# Editing a nanobody against an SCP2 domain-containing protein

The target was an SCP2 domain-containing protein from a Gammaproteobacteria bacterium.

Target sequence: MNTLIERLNADDMLSRHGAYYTTQIAIVSGDDTTCFDIKEGKISRLDSESPDGGFSLIGSRDAWDRYCADVPPPEFNELGAMLGTGHVTVKGEMSVMQSNFMFVRRLVELWREDRIEVQRGHNK

Starting nanobody, numbered sequentially rather than by an antibody scheme: QVQLQESGGGLVQAGGSLRLTCALSERNSSIYTLGWFRQPPGKEREFVASLNLFADTTHYTDSVKGRFTISRDNAENTLYLQMNSLKTEDTAVYYCAALSAAGYGDPETKWYWGQGTQVTVSS

Predicted structure:
Amino acid sequence: MNTLIERLNADDMLSRHGAYYTTQIAIVSGDDTTCFDIKEGKISRLDSESPDGGFSLIGSRDAWDRYCADVPPPEFNELGAMLGTGHVTVKGEMSVMQSNFMFVRRLVELWREDRIEVQRGHNK
Amino acid sequence: QVQLQESGGGLVQAGGSLRLTCALSERNSSIYTLGWFRQPPGKEREFVASLNLFADTTHYTDSVKGRFTISRDNAENTLYLQMNSLKTEDTAVYYCAALSAAGYGDPETKWYWGQGTQVTVSS
């Protein structure tokens, strides 16, 4: 968890795209929610299941697990594909997501990388 | 409320082409995905192609890549599916679809569906 937040704040693309981005974003995987607070690109974890004034990316555990696979299937191989097929849906302020989709896409990619590394640790 | 009306289906020989058109009855600012699904005879409805409005990116099921092209009119009320090199396996009822974000006060993400248009590909 600290490793994810440290990686997010160290990422040059998130820093460049996020300089004027202030919102809250949740990734909802079945019953599990990871909620982020973003203040001018600085990212922290919230102990909340619902973003205030932002948006949630909602998918089943199976959908996110397929996205996090080593070789994701075509409908699950990137955020845009999952949004386009409805495997991931949006709740909340769509205009906030639309205003900085590059930040959102990179955030989800780094979240994916963190999940893969945790899973490899469990598998040893 | 978004209403979707497909047209352009019909009977075509294998190797032929069809262009499906979907008219949307109104703009809805919460729509972020437009797409086409199909239901082959005796099978469940399956994904064909989508257009993601966040990045204007397209996605296709593997069996149609290189043959089908999804696009929309710059007026934003019409979605197209250009279908080339048609195969008998493409025979299905084709549905236009739109997906909306759930908003404040209205808690539901919602797929909007057209009535479908029949495409029949003969050998």

All structures and changes in binding described here were predicted, not measured.

## CDR1 and the target surface around Met94 and Gly84

Step 1 was Ser29Lys, and predicted affinity stood about level with that of the parent, the best design so far. Binder Ser29, in CDR1, only grazed target Met94, and lysine did the same. The longer, charged side chain found no new partner, and the starting design remained the parent.

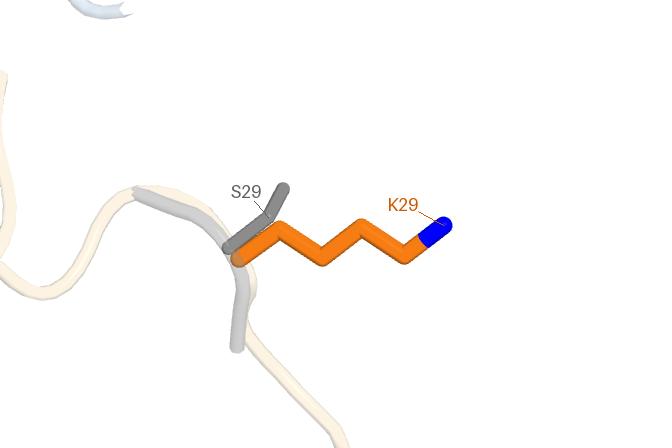
Ser29Lys, with the old side chain in gray and the new one in orange; target residues, blue in close-ups, are too distant to be drawn here. In every panel, a dashed line is a polar contact in that particular model; the text goes by what most predictions agree on, which may be fewer bonds.

Step 2 gave the binder Ile31Tyr and Thr33Leu, with which it was expected to bind far worse. In the parent, Ile31 lightly touched target Met94, while Thr33 hydrogen-bonded to the backbone of target Leu83 and rested against Gly84. The variant could not be placed on the target with confidence. Leucine is larger than threonine and lacks its hydroxyl, so it may have fitted poorly against the target backbone, although the new tyrosine could also have been responsible.

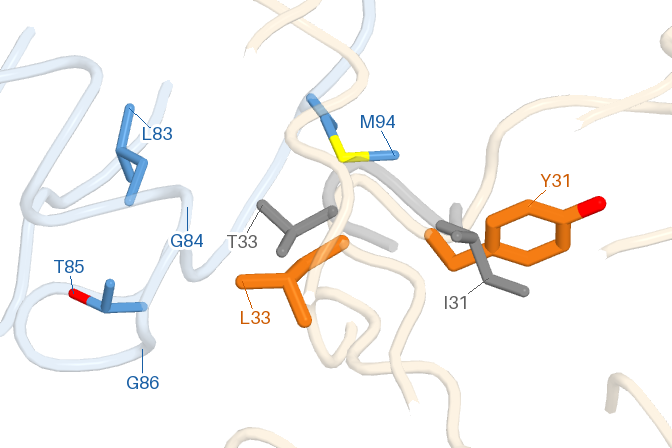
Thr33Leu and Ile31Tyr, with target Leu83, Gly84, Thr85, Gly86 and Met94.

## The binder loops around target Leu83

Step 3 was Leu99Ser, and its predicted consequence was greatly weakened binding. Binder Leu99, in CDR3, made only glancing contact with target Leu83, Gly86 and Thr89, yet serine left no reliable model of the complex. Such light contacts did not explain so large a loss. One possibility was that the hydrophobic leucine supported the shape of the binder's own loops.

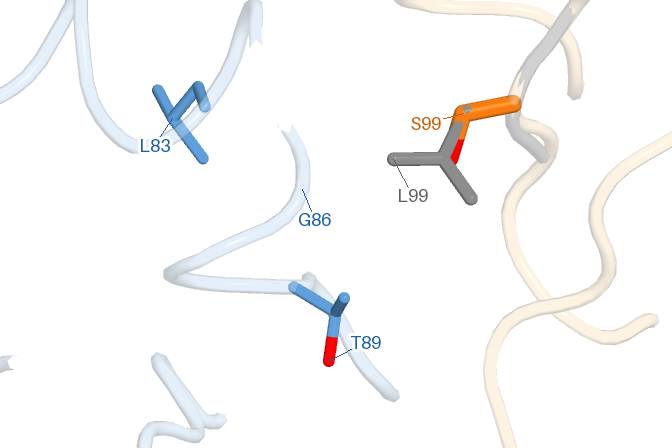
Leu99Ser laid onto the parent's pose, with target Leu83, Gly86 and Thr89.

Step 4 combined Thr33Lys, Ser50Thr, Phe54Leu and Ala101Glu, after which computed affinity fell far below the parent's. No dependable pose emerged, and all four original residues had made direct contacts. Binder Thr33 and Ser50 had hydrogen-bonded to the target backbone at Leu83 and Gly84, respectively. Binder Phe54 had lain against target Leu83, Val90, Met94, Met97, Gln98 and Phe101, and binder Ala101 against target Val90 and Met94. Adding charges near this largely nonpolar surface while removing an aromatic ring was plausibly costly, but no single edit could be blamed.

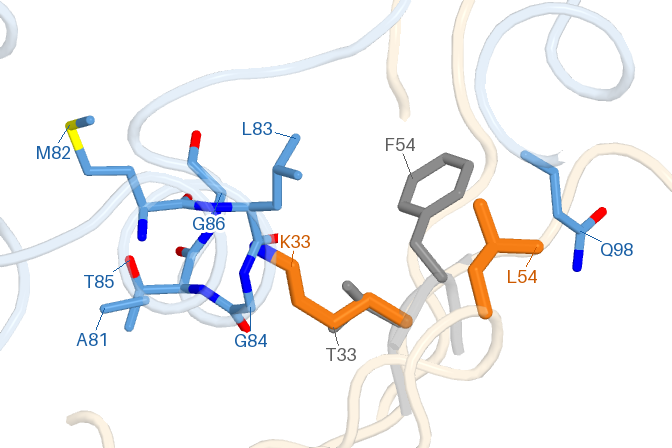
Phe54Leu and Thr33Lys laid onto the parent's pose, with target Ala81 through Gly86 and Gln98.

In step 5, a binder given Asn52Ser alone was predicted to bind much less well. Binder Asn52, in CDR2, had brushed target Gly80, Leu83 and Gly84, whereas the serine variant had no well-defined position on the target. Both residues are polar, so the shorter reach of serine may have mattered, though the faint original contacts left the cause uncertain.

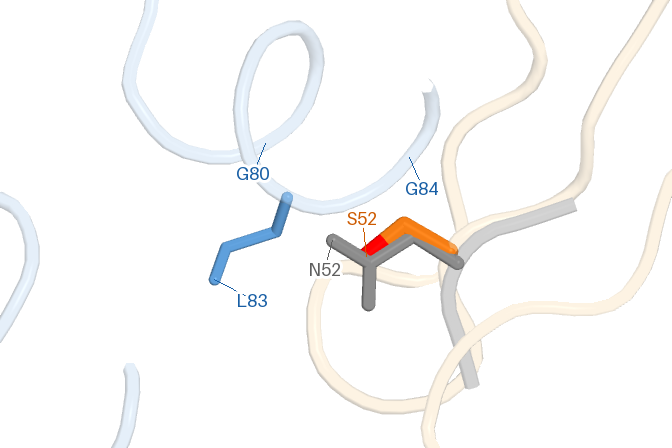
Asn52Ser, with target Gly80, Leu83 and Gly84.

Step 6 paired Ser50Gly with Leu99Tyr, and the modelled result was sharply weakened binding. Glycine removed the binder side chain that had hydrogen-bonded to the backbone of target Gly84. Tyrosine put a large ring where leucine had just reached target Leu83, Gly86 and Thr89. Either the lost bond or crowding could have hurt, and without a trustworthy pose the two were hard to tell apart.

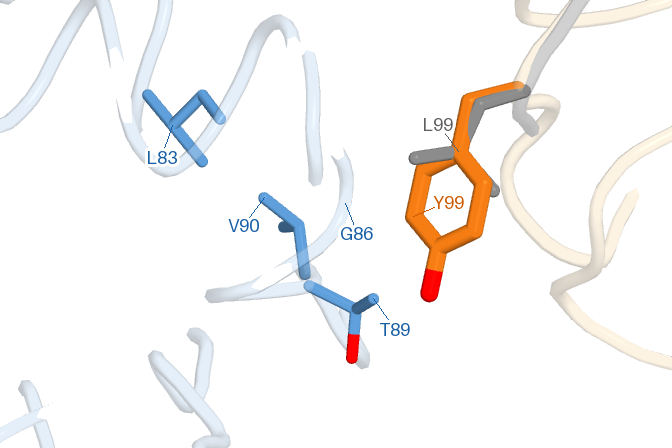
Leu99Tyr laid onto the parent's pose, with target Leu83, Gly86, Thr89 and Val90.

## CDR1 beside target Val90 and Met94

Step 7 was Ser30Ile, which put predicted affinity far below that of the parent. Binder Ser30 had only skimmed target Met94, and with isoleucine the complex could no longer be modelled confidently. A nearby methionine was evidently not enough to reward a hydrophobic residue. The bulky, branched side chain may instead have disturbed CDR1.

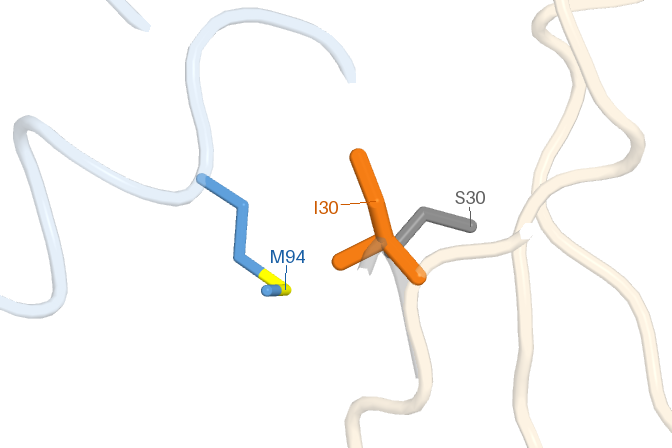
Ser30Ile laid onto the parent's pose, with target Met94.

With Ser30Ala, in step 8, the binder was expected to bind much as the parent did. Alanine kept the same marginal contact with target Met94. Read alongside the isoleucine result, this suggested that binder position 30 depended on small size more than on a hydroxyl. The edit was not carried forward.

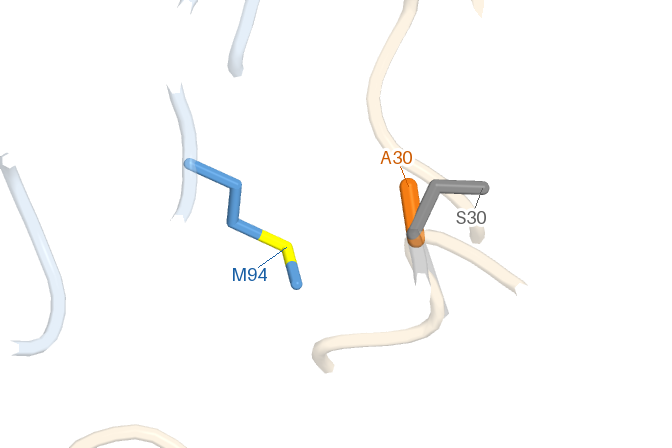
Ser30Ala, with target Met94.

Step 9 joined Tyr32Phe and Leu53Phe, with a severe loss of binding as the predicted consequence. Binder Tyr32 had nestled among target Leu83, Val90 and Met94 and hydrogen-bonded to the Val90 backbone, while binder Leu53 had no persistent target contact. The variant gave no convincing pose. The missing hydroxyl was one candidate cause, and extra bulk within CDR2, next to binder Phe54, was another.

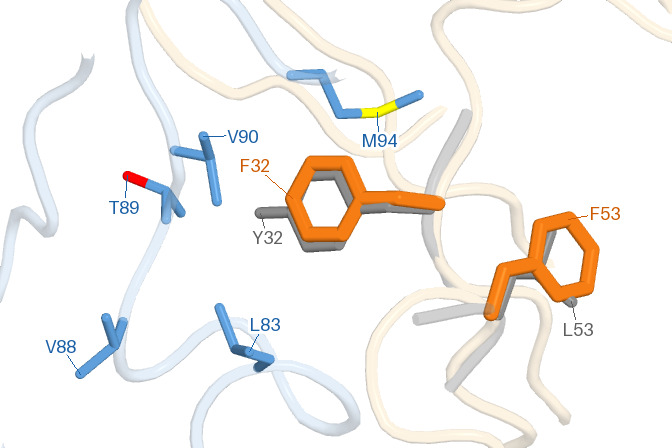
Tyr32Phe and Leu53Phe laid onto the parent's pose, with target Leu83, Val88, Thr89, Val90 and Met94.

After Ser29Ile and Thr33Ile, in step 10, computed affinity lay far beneath the parent's. The bound arrangement became too uncertain to show new contacts. Binder Ser29 had hardly engaged target Met94 and had tolerated lysine, so suspicion fell more on position 33, where isoleucine kept threonine's branching but could not supply its hydrogen bond to target Leu83. That remained an inference, since neither edit was made alone. The parent was still the starting design.

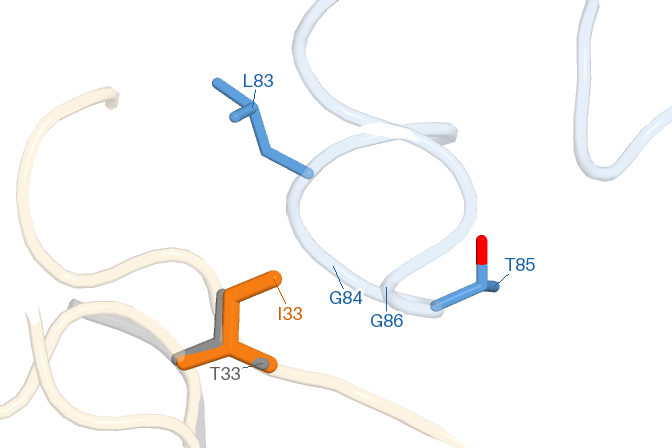
Thr33Ile laid onto the parent's pose, with target Leu83, Gly84, Thr85 and Gly86.

## CDR2 facing target Phe101 and Arg105

Step 11 gave the binder Ala55Asp, and it was predicted to bind better. Binder Ala55 had leaned on target Phe101. Aspartate kept that contact and added a salt bridge to target Arg105, and this pairing of opposite charges was the likely source of the gain. Two hydrogen bonds to the target backbone disappeared elsewhere, from binder His59 to Gly80 and from binder Tyr104 to Gly54. The variant nevertheless became the new parent.

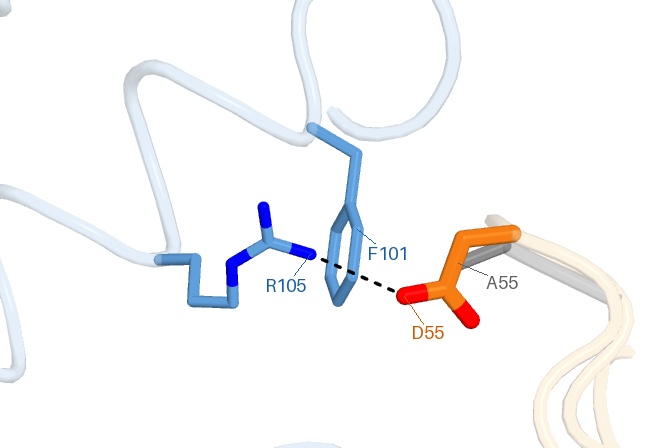
Ala55Asp, with target Phe101 and Arg105.

Step 12 combined Asp55Glu and Ala101Phe, and the computed effect was much weaker binding. No reliable pose remained. Glutamate retained the charge that had paired with target Arg105, whereas phenylalanine greatly enlarged binder Ala101, which already sat against target Val90 and Met94. Crowding there seemed the likelier explanation, though the pair did not isolate it.

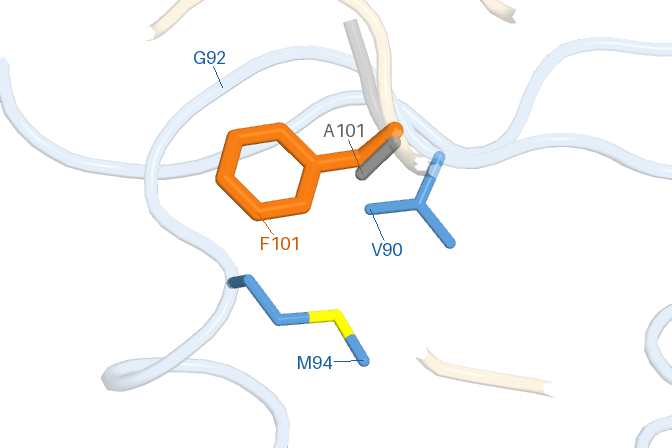
Binder edit Ala101Phe, with target Val90, Gly92 and Met94.

Step 13 introduced Asn52Leu and Tyr104Pro, and predicted affinity stood far above that of the parent. Binder Asn52 had by then made only slight contact with target Gly80 and Phe101, but leucine settled against target Leu83 and Phe101. Replacing a polar amide with a hydrocarbon of similar size plausibly suited these nonpolar neighbours. At binder position 104, neither tyrosine nor proline held a lasting target contact, although proline might have stiffened CDR3. The contacts pointed to leucine, but the credit belonged to the pair, and both edits were carried forward.

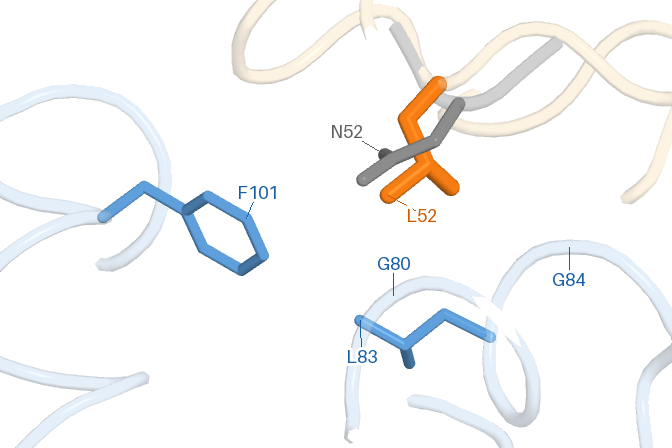
Asn52Leu, with target Gly80, Leu83, Gly84 and Phe101.

Given Tyr32Leu, Ser50Arg, Leu52Tyr and Ala101Gly in step 14, the binder was expected to bind far more weakly. Its position on the target could not be established. The edits at binder positions 32 and 101 took material away from contacts with target Val90 and Met94. Those at 50 and 52 added bulk where serine had met target Gly84 and leucine had met target Leu83 and Phe101. Gaps, crowding or both may have spoiled the fit, and the parent was retained.

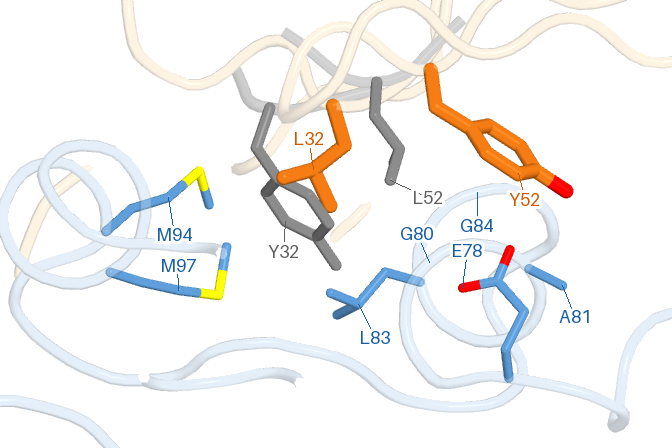
Tyr32Leu and Leu52Tyr, with target Glu78, Gly80, Ala81, Leu83, Gly84, Met94 and Met97.

## The target strand from Thr89 to Lys91 and its surroundings

Step 15 brought together Asn28Asp, Thr57Ser, Asp106Glu and Thr109Ala, and the predicted consequence was strengthened binding. Binder positions 28 and 57 had no consistent target contact before or after. In CDR3, Ala109 lay against target Thr89 as threonine had, and Glu106 gained a backbone hydrogen bond with target Lys91, where aspartate had held no stable contact. The new interaction was not a salt bridge, despite the opposite charges. It may have helped secure the loop along the target strand, but its share of the gain was unknown. All four edits entered the parent.

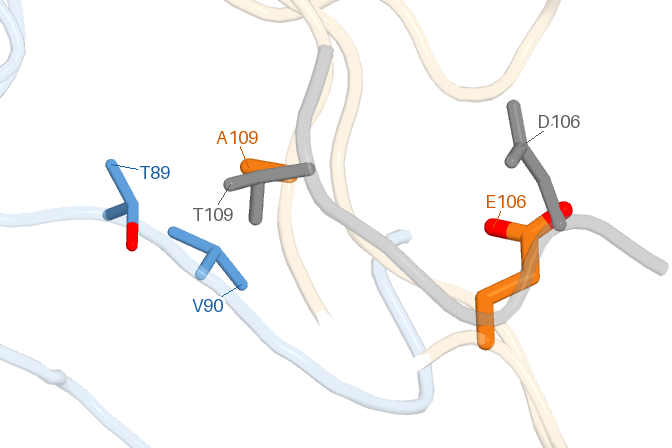
Thr109Ala and Asp106Glu, with target Thr89 and Val90.

Step 16 was Tyr32Phe with Pro107Ser, and modelled affinity stayed roughly level with the parent's. Binder Phe32 lost the hydrogen bond to target Val90 but still packed against target Leu83, Val90 and Met94, and also reached Thr89. Binder position 107 only grazed target Lys91 with either residue. The ring therefore seemed more important than the hydroxyl. This also cast suspicion on Leu53Phe in step 9, although that step had a different parent. Neither of the present edits was kept.

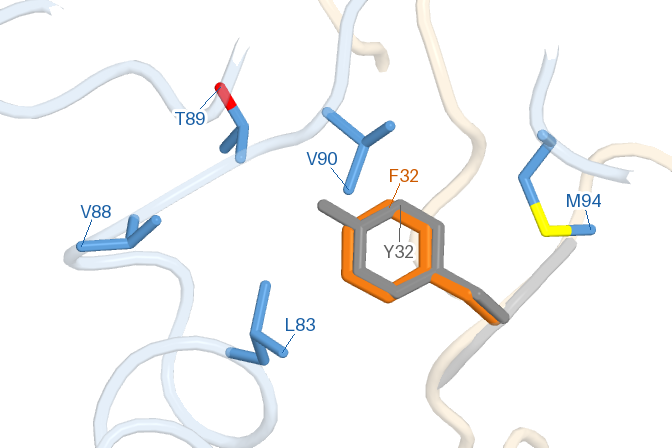
Tyr32Phe, with target Leu83, Val88, Thr89, Val90 and Met94.

Step 17 gave the binder Ser50Gly, Asp55Glu, Leu99Val and Gly103Arg, with which it was predicted to bind worse. Binder Glu55 stayed against target Phe101 and formed a salt bridge to Arg105, which Asp55 no longer showed in this parent. However, binder Gly50 scarcely reached target Gly84, and Val99 kept only a light touch on target Thr89, losing Leu83 and Gly86. Binder Arg103 merely brushed target Lys91, as glycine had.

Contacts also shifted at unedited positions. Binder His59 gained contact with target Gly84 and a hydrogen bond to the Gly80 backbone while losing its bond to Glu78, and binder Thr61 gained a hydrogen bond to target Glu75. Meanwhile, binder Leu52 lost its packing against target Phe101, as did binder Phe54 against target Leu83. The lost hydrophobic packing may have outweighed the polar gains, though no one edit could be singled out. The variant was set aside.

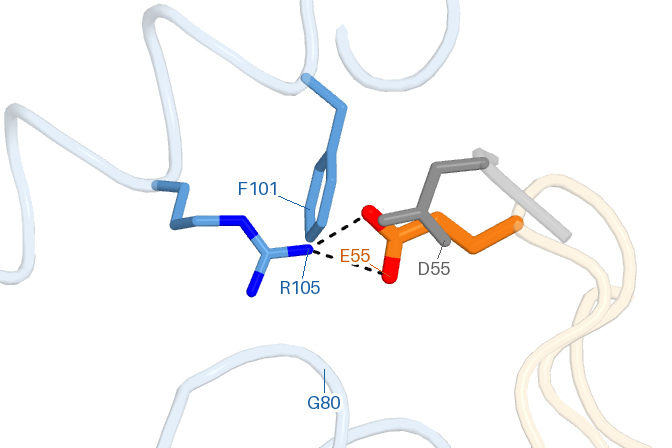
Asp55Glu, with target Gly80, Phe101 and Arg105.

## The whole interface

The best design was the one made in step 15, which was predicted to bind far better than the start and had a confidently modelled interface. It carried Asn28Asp, Asn52Leu, Ala55Asp, Thr57Ser, Tyr104Pro, Asp106Glu and Thr109Ala.

Final sequence: QVQLQESGGGLVQAGGSLRLTCALSERDSSIYTLGWFRQPPGKEREFVASLLLFDDSTHYTDSVKGRFTISRDNAENTLYLQMNSLKTEDTAVYYCAALSAAGPGEPEAKWYWGQGTQVTVSS

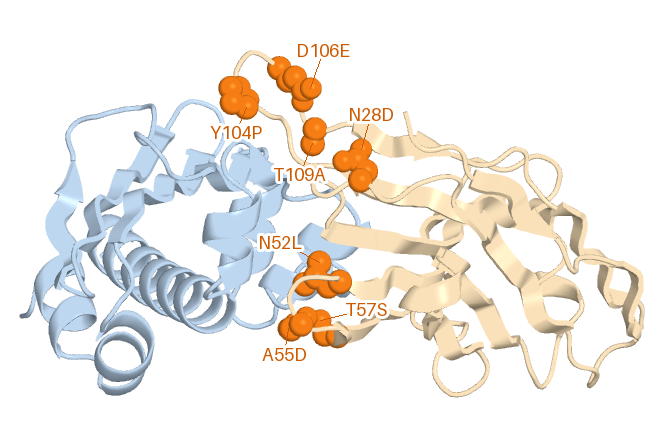
The whole final complex, with the target in pale blue, the binder in pale orange and the side chains that differ from the start as orange spheres.

The predictions favored a binder that covered the target's nonpolar patch of Leu83, Val90, Met94, Met97 and Phe101 with closely fitting side chains: aromatic rings at binder positions 32 and 54, leucine at 52 and alanine at 101. Beside that patch, they preferred aspartate to alanine at binder position 55, near target Arg105, although the salt bridge did not persist in the final model.

They also favored small or polar residues along the target's exposed backbone. Binder Thr33 and Ser50 lay against target Gly84, with Thr33 hydrogen-bonded to Leu83, while binder His59 bonded to target Glu78 and Ala81. In CDR3, Ala102 paired backbone to backbone with target Val90 and Gly92, Glu106 bonded to target Lys91, and Ala109 met target Thr89. Binder Phe47 and Trp111 supplied aromatic packing around target Thr85.

The clearest things to avoid, each predicted to be very costly on its own, were isoleucine at binder position 30 and serine at 52 or 99. Larger residues at binder positions 33, 50 and 101 appeared only in combinations predicted to bind far worse, which made them suspect without proving each harmful. Overall, the predictions favored keeping the snug hydrophobic fit over adding polar contacts at its expense.